Designing a minibinder against an IS110 family transposase

The target is an IS110 family transposase from Bacteroidota, possibly a single domain of it: MIIKYSVGLDVSAADIKACISVIDIEQRVKVQFSKTHSNTKKGLLELYNWIIKSHKSPEIPLVVCMEATGVYHENSAYFY

The starting design is a minibinder of 76 residues: QSLSRRGQLAIQALRAFAEIVREAEGESAAERPLERIELRSSRESEDAERVLEEAREAAREAGEGRWRFRFVSPLN

Structure prediction before any mutation:
Amino acid sequence: MIIKYSVGLDVSAADIKACISVIDIEQRVKVQFSKTHSNTKKGLLELYNWIIKSHKSPEIPLVVCMEATGVYHENSAYFY
Amino acid sequence: QSLSRRGQLAIQALRAFAEIVREAEGESAAERPLERIELRSSRESEDAERVLEEAREAAREAGEGRWRFRFVSPLN
Repeated sequence: MIIKYSVGLDVSAADIKACISVIDIEQRVKVQFSKTHSNTKKGLLELYNWIIKSHKSPEIPLVVCMEATGVYHENSAYFY
Repeated sequence: QSLSRRGQLAIQALRAFAEIVREAEGESAAERPLERIELRSSRESEDAERVLEEAREAAREAGEGRWRFRFVSPLN
């Protein structure tokens, strides 16, 4: 049973890498889609529309997370 | 490692993204499924707290009603 959508964003000067995952009740994470968007107003609009399109079960909560500091290299949905 | 460059890029992107969300959902807010955006940090610091405060201000400017902000320490 899916309980959450999570979108992880890795922001750089040129682009924004986005990955949307689903998380089930047992806290297992499954990557659904990923896409790279330009770090421009047009690219951010495309990112927004891509998130809406990818959020296929709108009754399930969705969280968008942007990395603010540190090393983003581990490619994981963080479990906290 | 400092928040200076990477944190500033994230804040600028958050502000621009929040403005896009406000324009898309501000007048039709009840119709959108996207209810929150969270700013997360892989490392907690005074710079991360400043980033969060600036993100809250950006969200207020974008019509915050549905936005939440929280810090997360993903690797401790």

The site spans a target helix carrying L44, Y48 and I52, a strand from L62 to E67 with the loop after it, and the stretch from D10 to A13. The binder lays its first helix against target Y48 and M66, and pairs its backbone at E38 and R40 with the target strand. All structures and outcomes here come from computer prediction, and none is measured in a laboratory.

What happens if the first trial puts E25S + R32W into the binder? The calculation is indifferent, and the start remains the working design. Binder W32 settles against target Y48, I51, I52 and L62, where arginine has no lasting contact, but S25 gives up the glutamate's hydrogen bond to target Y48. A gain may offset a loss, though neither substitution is tested alone.

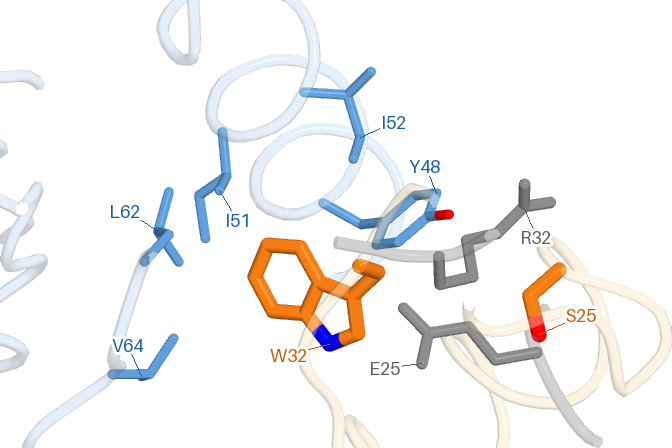
E25S + R32W near target Y48, I51, I52 and L62, with the old binder overlaid on the new pose, old side chains gray, new ones orange and target residues blue. Throughout, dashed lines are the polar contacts of just the one model drawn; the discussion ignores those that don't recur across predictions.

How does L9Q fare on the binder's first helix? It is neither favored nor disfavored. Leucine rests on target S12 and A13, while glutamine stays on A13 and hydrogen bonds to its backbone, apparently a fair exchange.

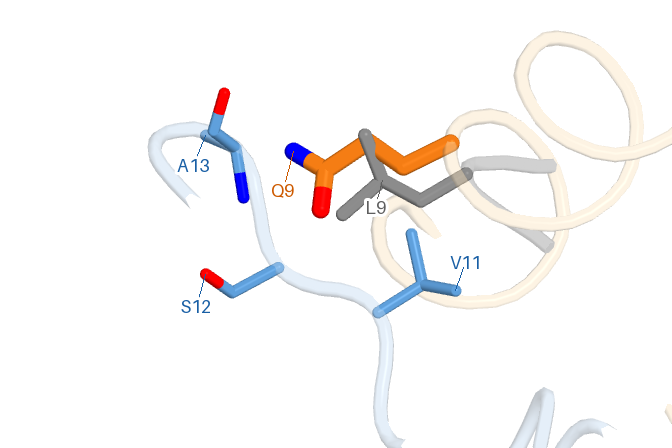
L9Q beside target V11, S12 and A13.

What about P33R, in the loop after that helix? It is strongly favored by the calculation and enters the working design. Proline touches target P58, whereas arginine lies against target I52. Nearby, binder L34 gains contact with target V64, and binder E35 forms a backbone hydrogen bond with target L62. Replacing the rigid proline may let the loop extend its pairing with the target strand, while arginine's long carbon chain covers the isoleucine.

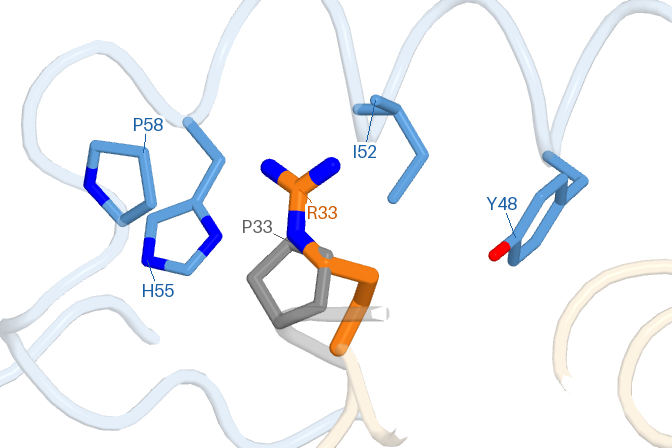
P33R with target Y48, I52, H55 and P58.

Just past the binder's first strand, what does R43L do? The calculation disfavors it. Arginine only grazes target T69, while leucine sits on target G70, and binder F17 gains target M66. These added contacts do not explain the result.

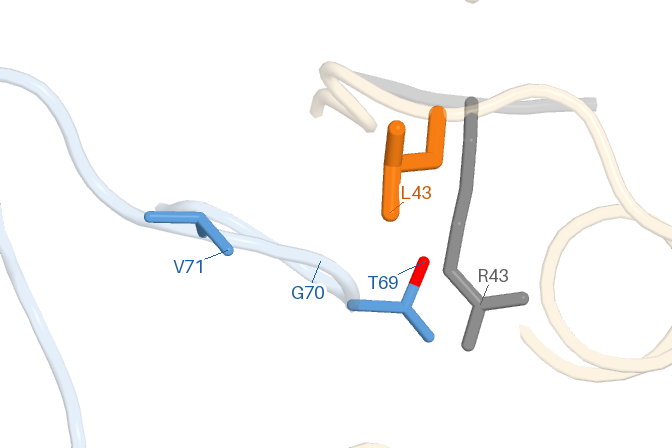
R43L next to target T69, G70 and V71.

How does the binder take G7V + L39M, on its first helix and strand? This pair is disfavored. Valine loses glycine's faint touch on target A68, and methionine keeps A68 but gives up target M66. The binder shifts, separating its R33 from target I52 and its L34 from target Y48 and L62. Either substitution could be responsible.

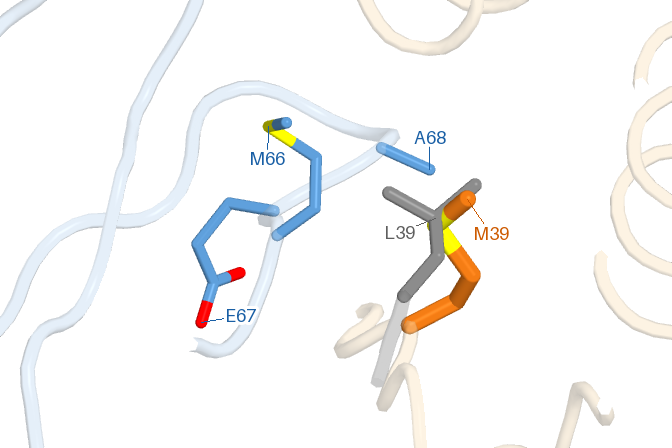
L39M with target M66, E67 and A68, the old binder overlaid on the new pose.

And L39F + W67M? The calculation favors this pair, and both substitutions join P33R in the working design. Binder F39 covers target M66 and A68, as leucine does, while binder position 67 has no stable target contact before or after. Binder A10 gains target A68 and binder F17 gains target M66, although binder R40 leaves target C65 and binder S41 and S42 give up hydrogen bonds. The aromatic ring plausibly fills this nonpolar patch better, but its effect cannot be separated from that of W67M.

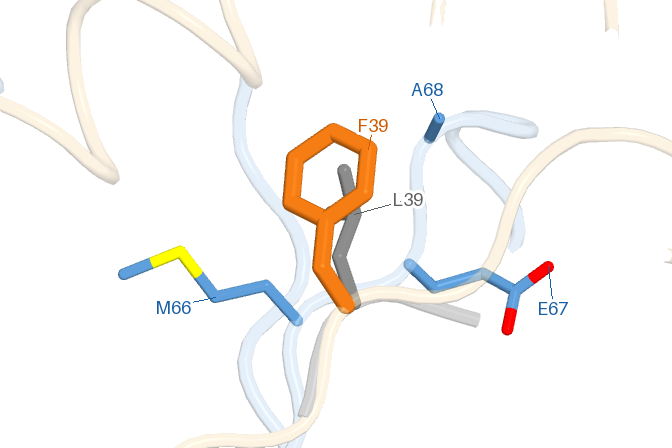
L39F against target M66, E67 and A68.

What follows from V21W + E35V, in the binder's helix and loop? The trial comes out disfavored. Binder W21 reaches beyond target Y48 to I51, I52 and L62. Binder V35 touches target L62 but loses the glutamate's backbone bond to it, along with contacts to target P61 and V63. That backbone pairing passes to binder L34 and R36, and binder E25 and L34 come off target Y48. The bulky tryptophan may displace its neighbors, though valine could also unsettle the loop.

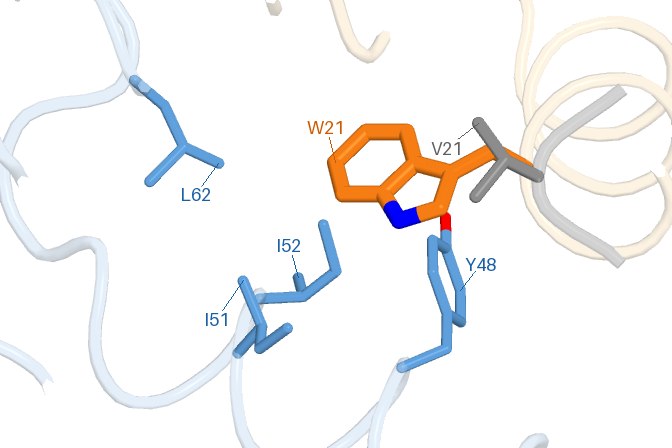
V21W among target Y48, I51, I52 and L62.

What if the binder takes only E35S? It is disfavored by the calculation. Serine keeps the backbone bond to target L62 but no longer reaches target P61 and V63. This suggests that the glutamate's length is useful, at least in the loop as it stands.

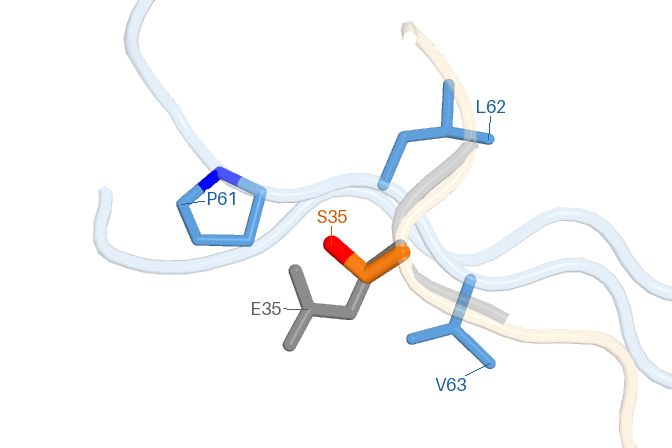
E35S alongside target P61, L62 and V63.

Near the binder's C terminus, how does S73L turn out? The calculation strongly disfavors it. Neither residue holds a contact with the target, and although binder A10 loses target A68, the contacts offer little to explain so large an effect.

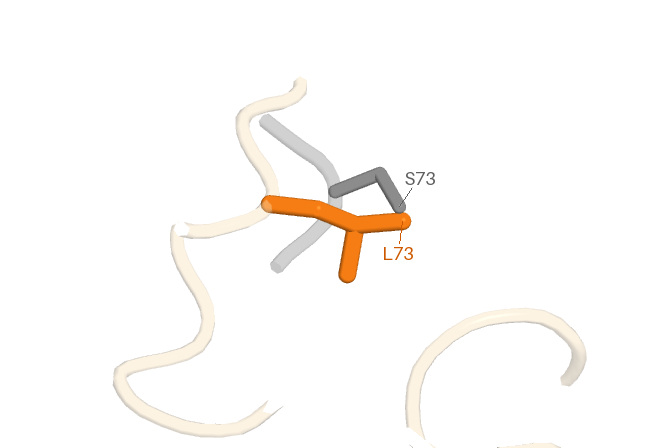
S73L, with no target residue near enough to draw.

Where does L34I + E35S leave the binder? About level with the working design, which stays as it is. Isoleucine meets target Y48, L62 and V64 just as leucine does, and serine again keeps only the backbone bond to target L62. Losing the glutamate's packing is therefore not always costly, and the contacts do not show why the neighbor matters.

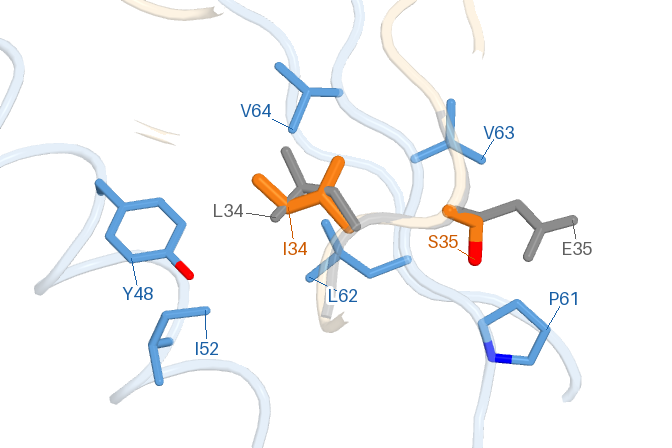
L34I + E35S with target Y48, P61, L62, V63 and V64.

What, then, of L34I alone? The calculation has no clear preference. Both isomers contact target Y48, L62 and V64, so this hydrophobic patch seems to accept either shape. The working design keeps leucine.

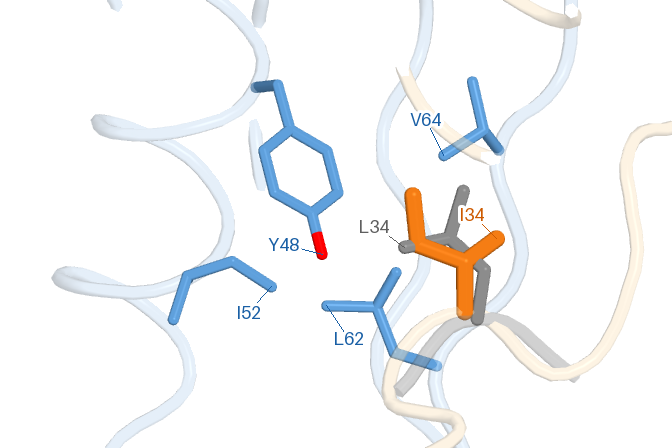
L34I facing target Y48, I52, L62 and V64.

Back on the binder's first helix, what does A10V bring? A strongly disfavored design. Alanine sits on target A68, whereas valine meets target M66 instead. Binder R6 and S42 gain hydrogen bonds with target E67, and binder V51 takes up target A68, yet these do not compensate. A branched side chain may be too bulky here, and valine also suits a helix less well than alanine.

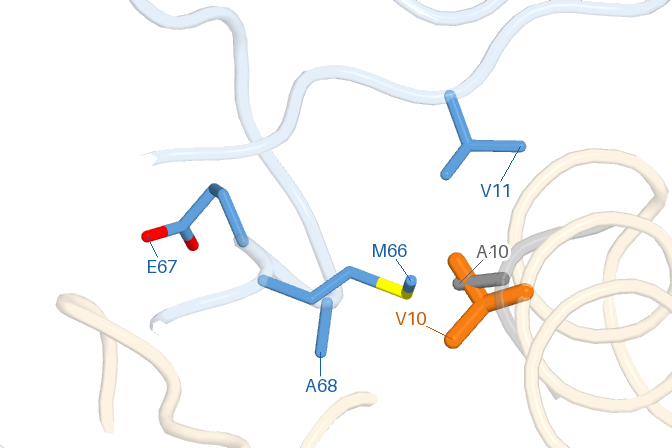
A10V near target V11, M66, E67 and A68.

How does R33I play out in the binder's loop? It is heavily disfavored by the calculation. In the working design, arginine lies on target I52 and P58; with isoleucine, the binder cannot be placed reliably, so no new contacts can be read. Hydrophobicity alone appears insufficient, and the loop may need a longer, more flexible side chain.

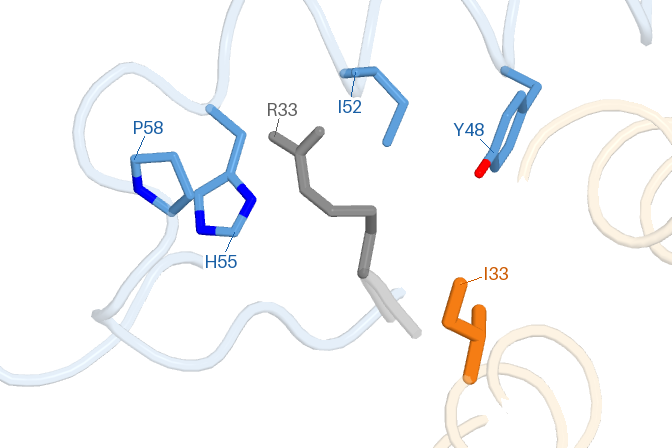
R33I overlaid on the earlier design's pose, with target Y48, I52, H55 and P58.

What comes of R36L + F39Y, where the binder runs along the target strand? The calculation disfavors them by a wide margin. Leucine removes a positive charge near target K4, but trades arginine's contact with target V63 and backbone bond to V64 for simple packing on V64. Tyrosine lies on target E67 rather than M66 and A68. The binder moves, and its E38 also loses a backbone bond to target V64. The added hydroxyl may suit the nonpolar patch poorly, but neither substitution is isolated.

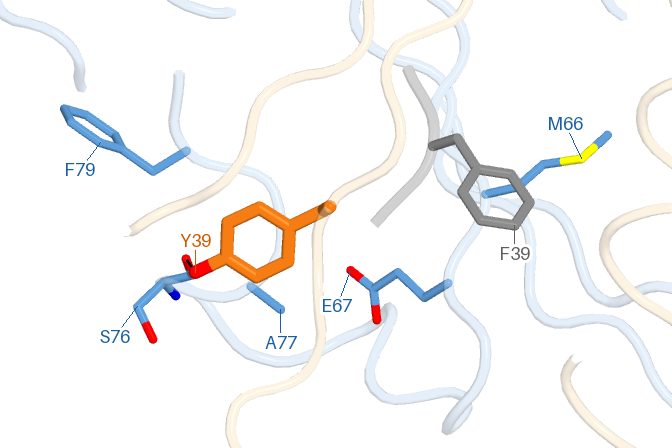
F39Y with target M66, E67, S76, A77 and F79, the old binder overlaid on the new pose.

And if the binder's loop carries R33Q + L34E? This is strongly disfavored too. The original residues cover target I52, P58, Y48, L62 and V64, while the variant yields no trustworthy arrangement. Putting a charge in leucine's hydrophobic seat is a plausible cause, as is losing the arginine.

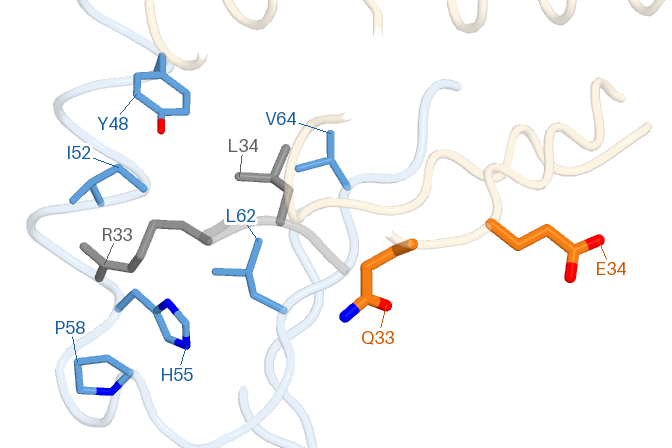
R33Q + L34E overlaid on the earlier design's pose, with target Y48, I52, P58, L62 and V64.

What does a charge reversal on the binder, E44R, do? It leaves the calculation essentially unmoved. Neither side chain engages the target consistently, which may be why this loop position accepts both charges.

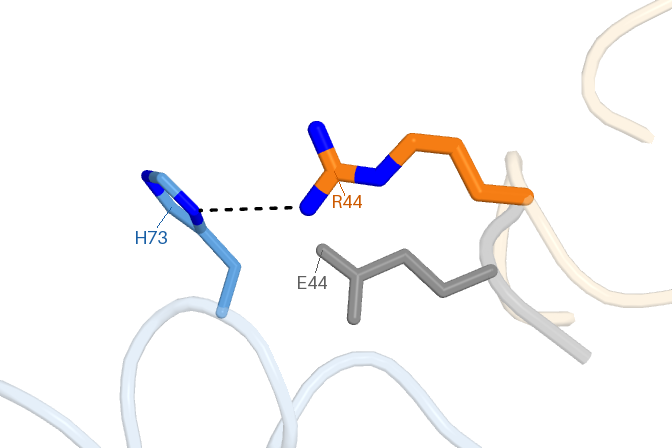
E44R with target H73.

The best design overall carries P33R + L39F + W67M and is strongly favored over the start, with a confidently predicted interface: QSLSRRGQLAIQALRAFAEIVREAEGESAAERRLERIEFRSSRESEDAERVLEEAREAAREAGEGRMRFRFVSPLN

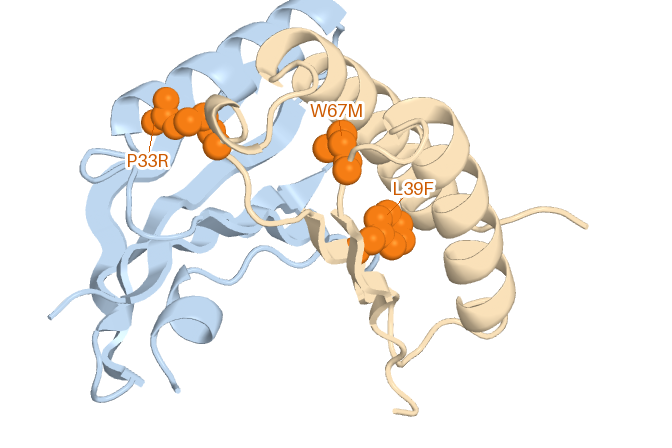
The whole final complex, with the target pale blue, the binder pale orange and the side chains changed by P33R + L39F + W67M as orange spheres.

So what does this target want from a binder? The predictions favor a hydrophobic helix face, with binder L14, F17, I20 and V21 covering the surface around target L44, Y48 and M66. At its ends, binder R6 forms a salt bridge with target D10, and binder E25 a hydrogen bond with target Y48. Alongside, the backbone of binder E35, R36, E38 and R40 pairs with the target from L62 to A68. Among the binder side chains tried, the predictions favor arginine at 33, leucine or isoleucine at 34, glutamate at 35 when 34 is leucine, a small alanine at 10, and phenylalanine at 39 as tested with M67.

They argue against valine at binder position 10, isoleucine at 33, and leucine at 43 or 73. They also disfavor the combinations that bring bulk to binder position 7 or 21, charge to 34 or a hydroxyl to 39, and extra contacts do not make up for a disturbed fit along the target strand.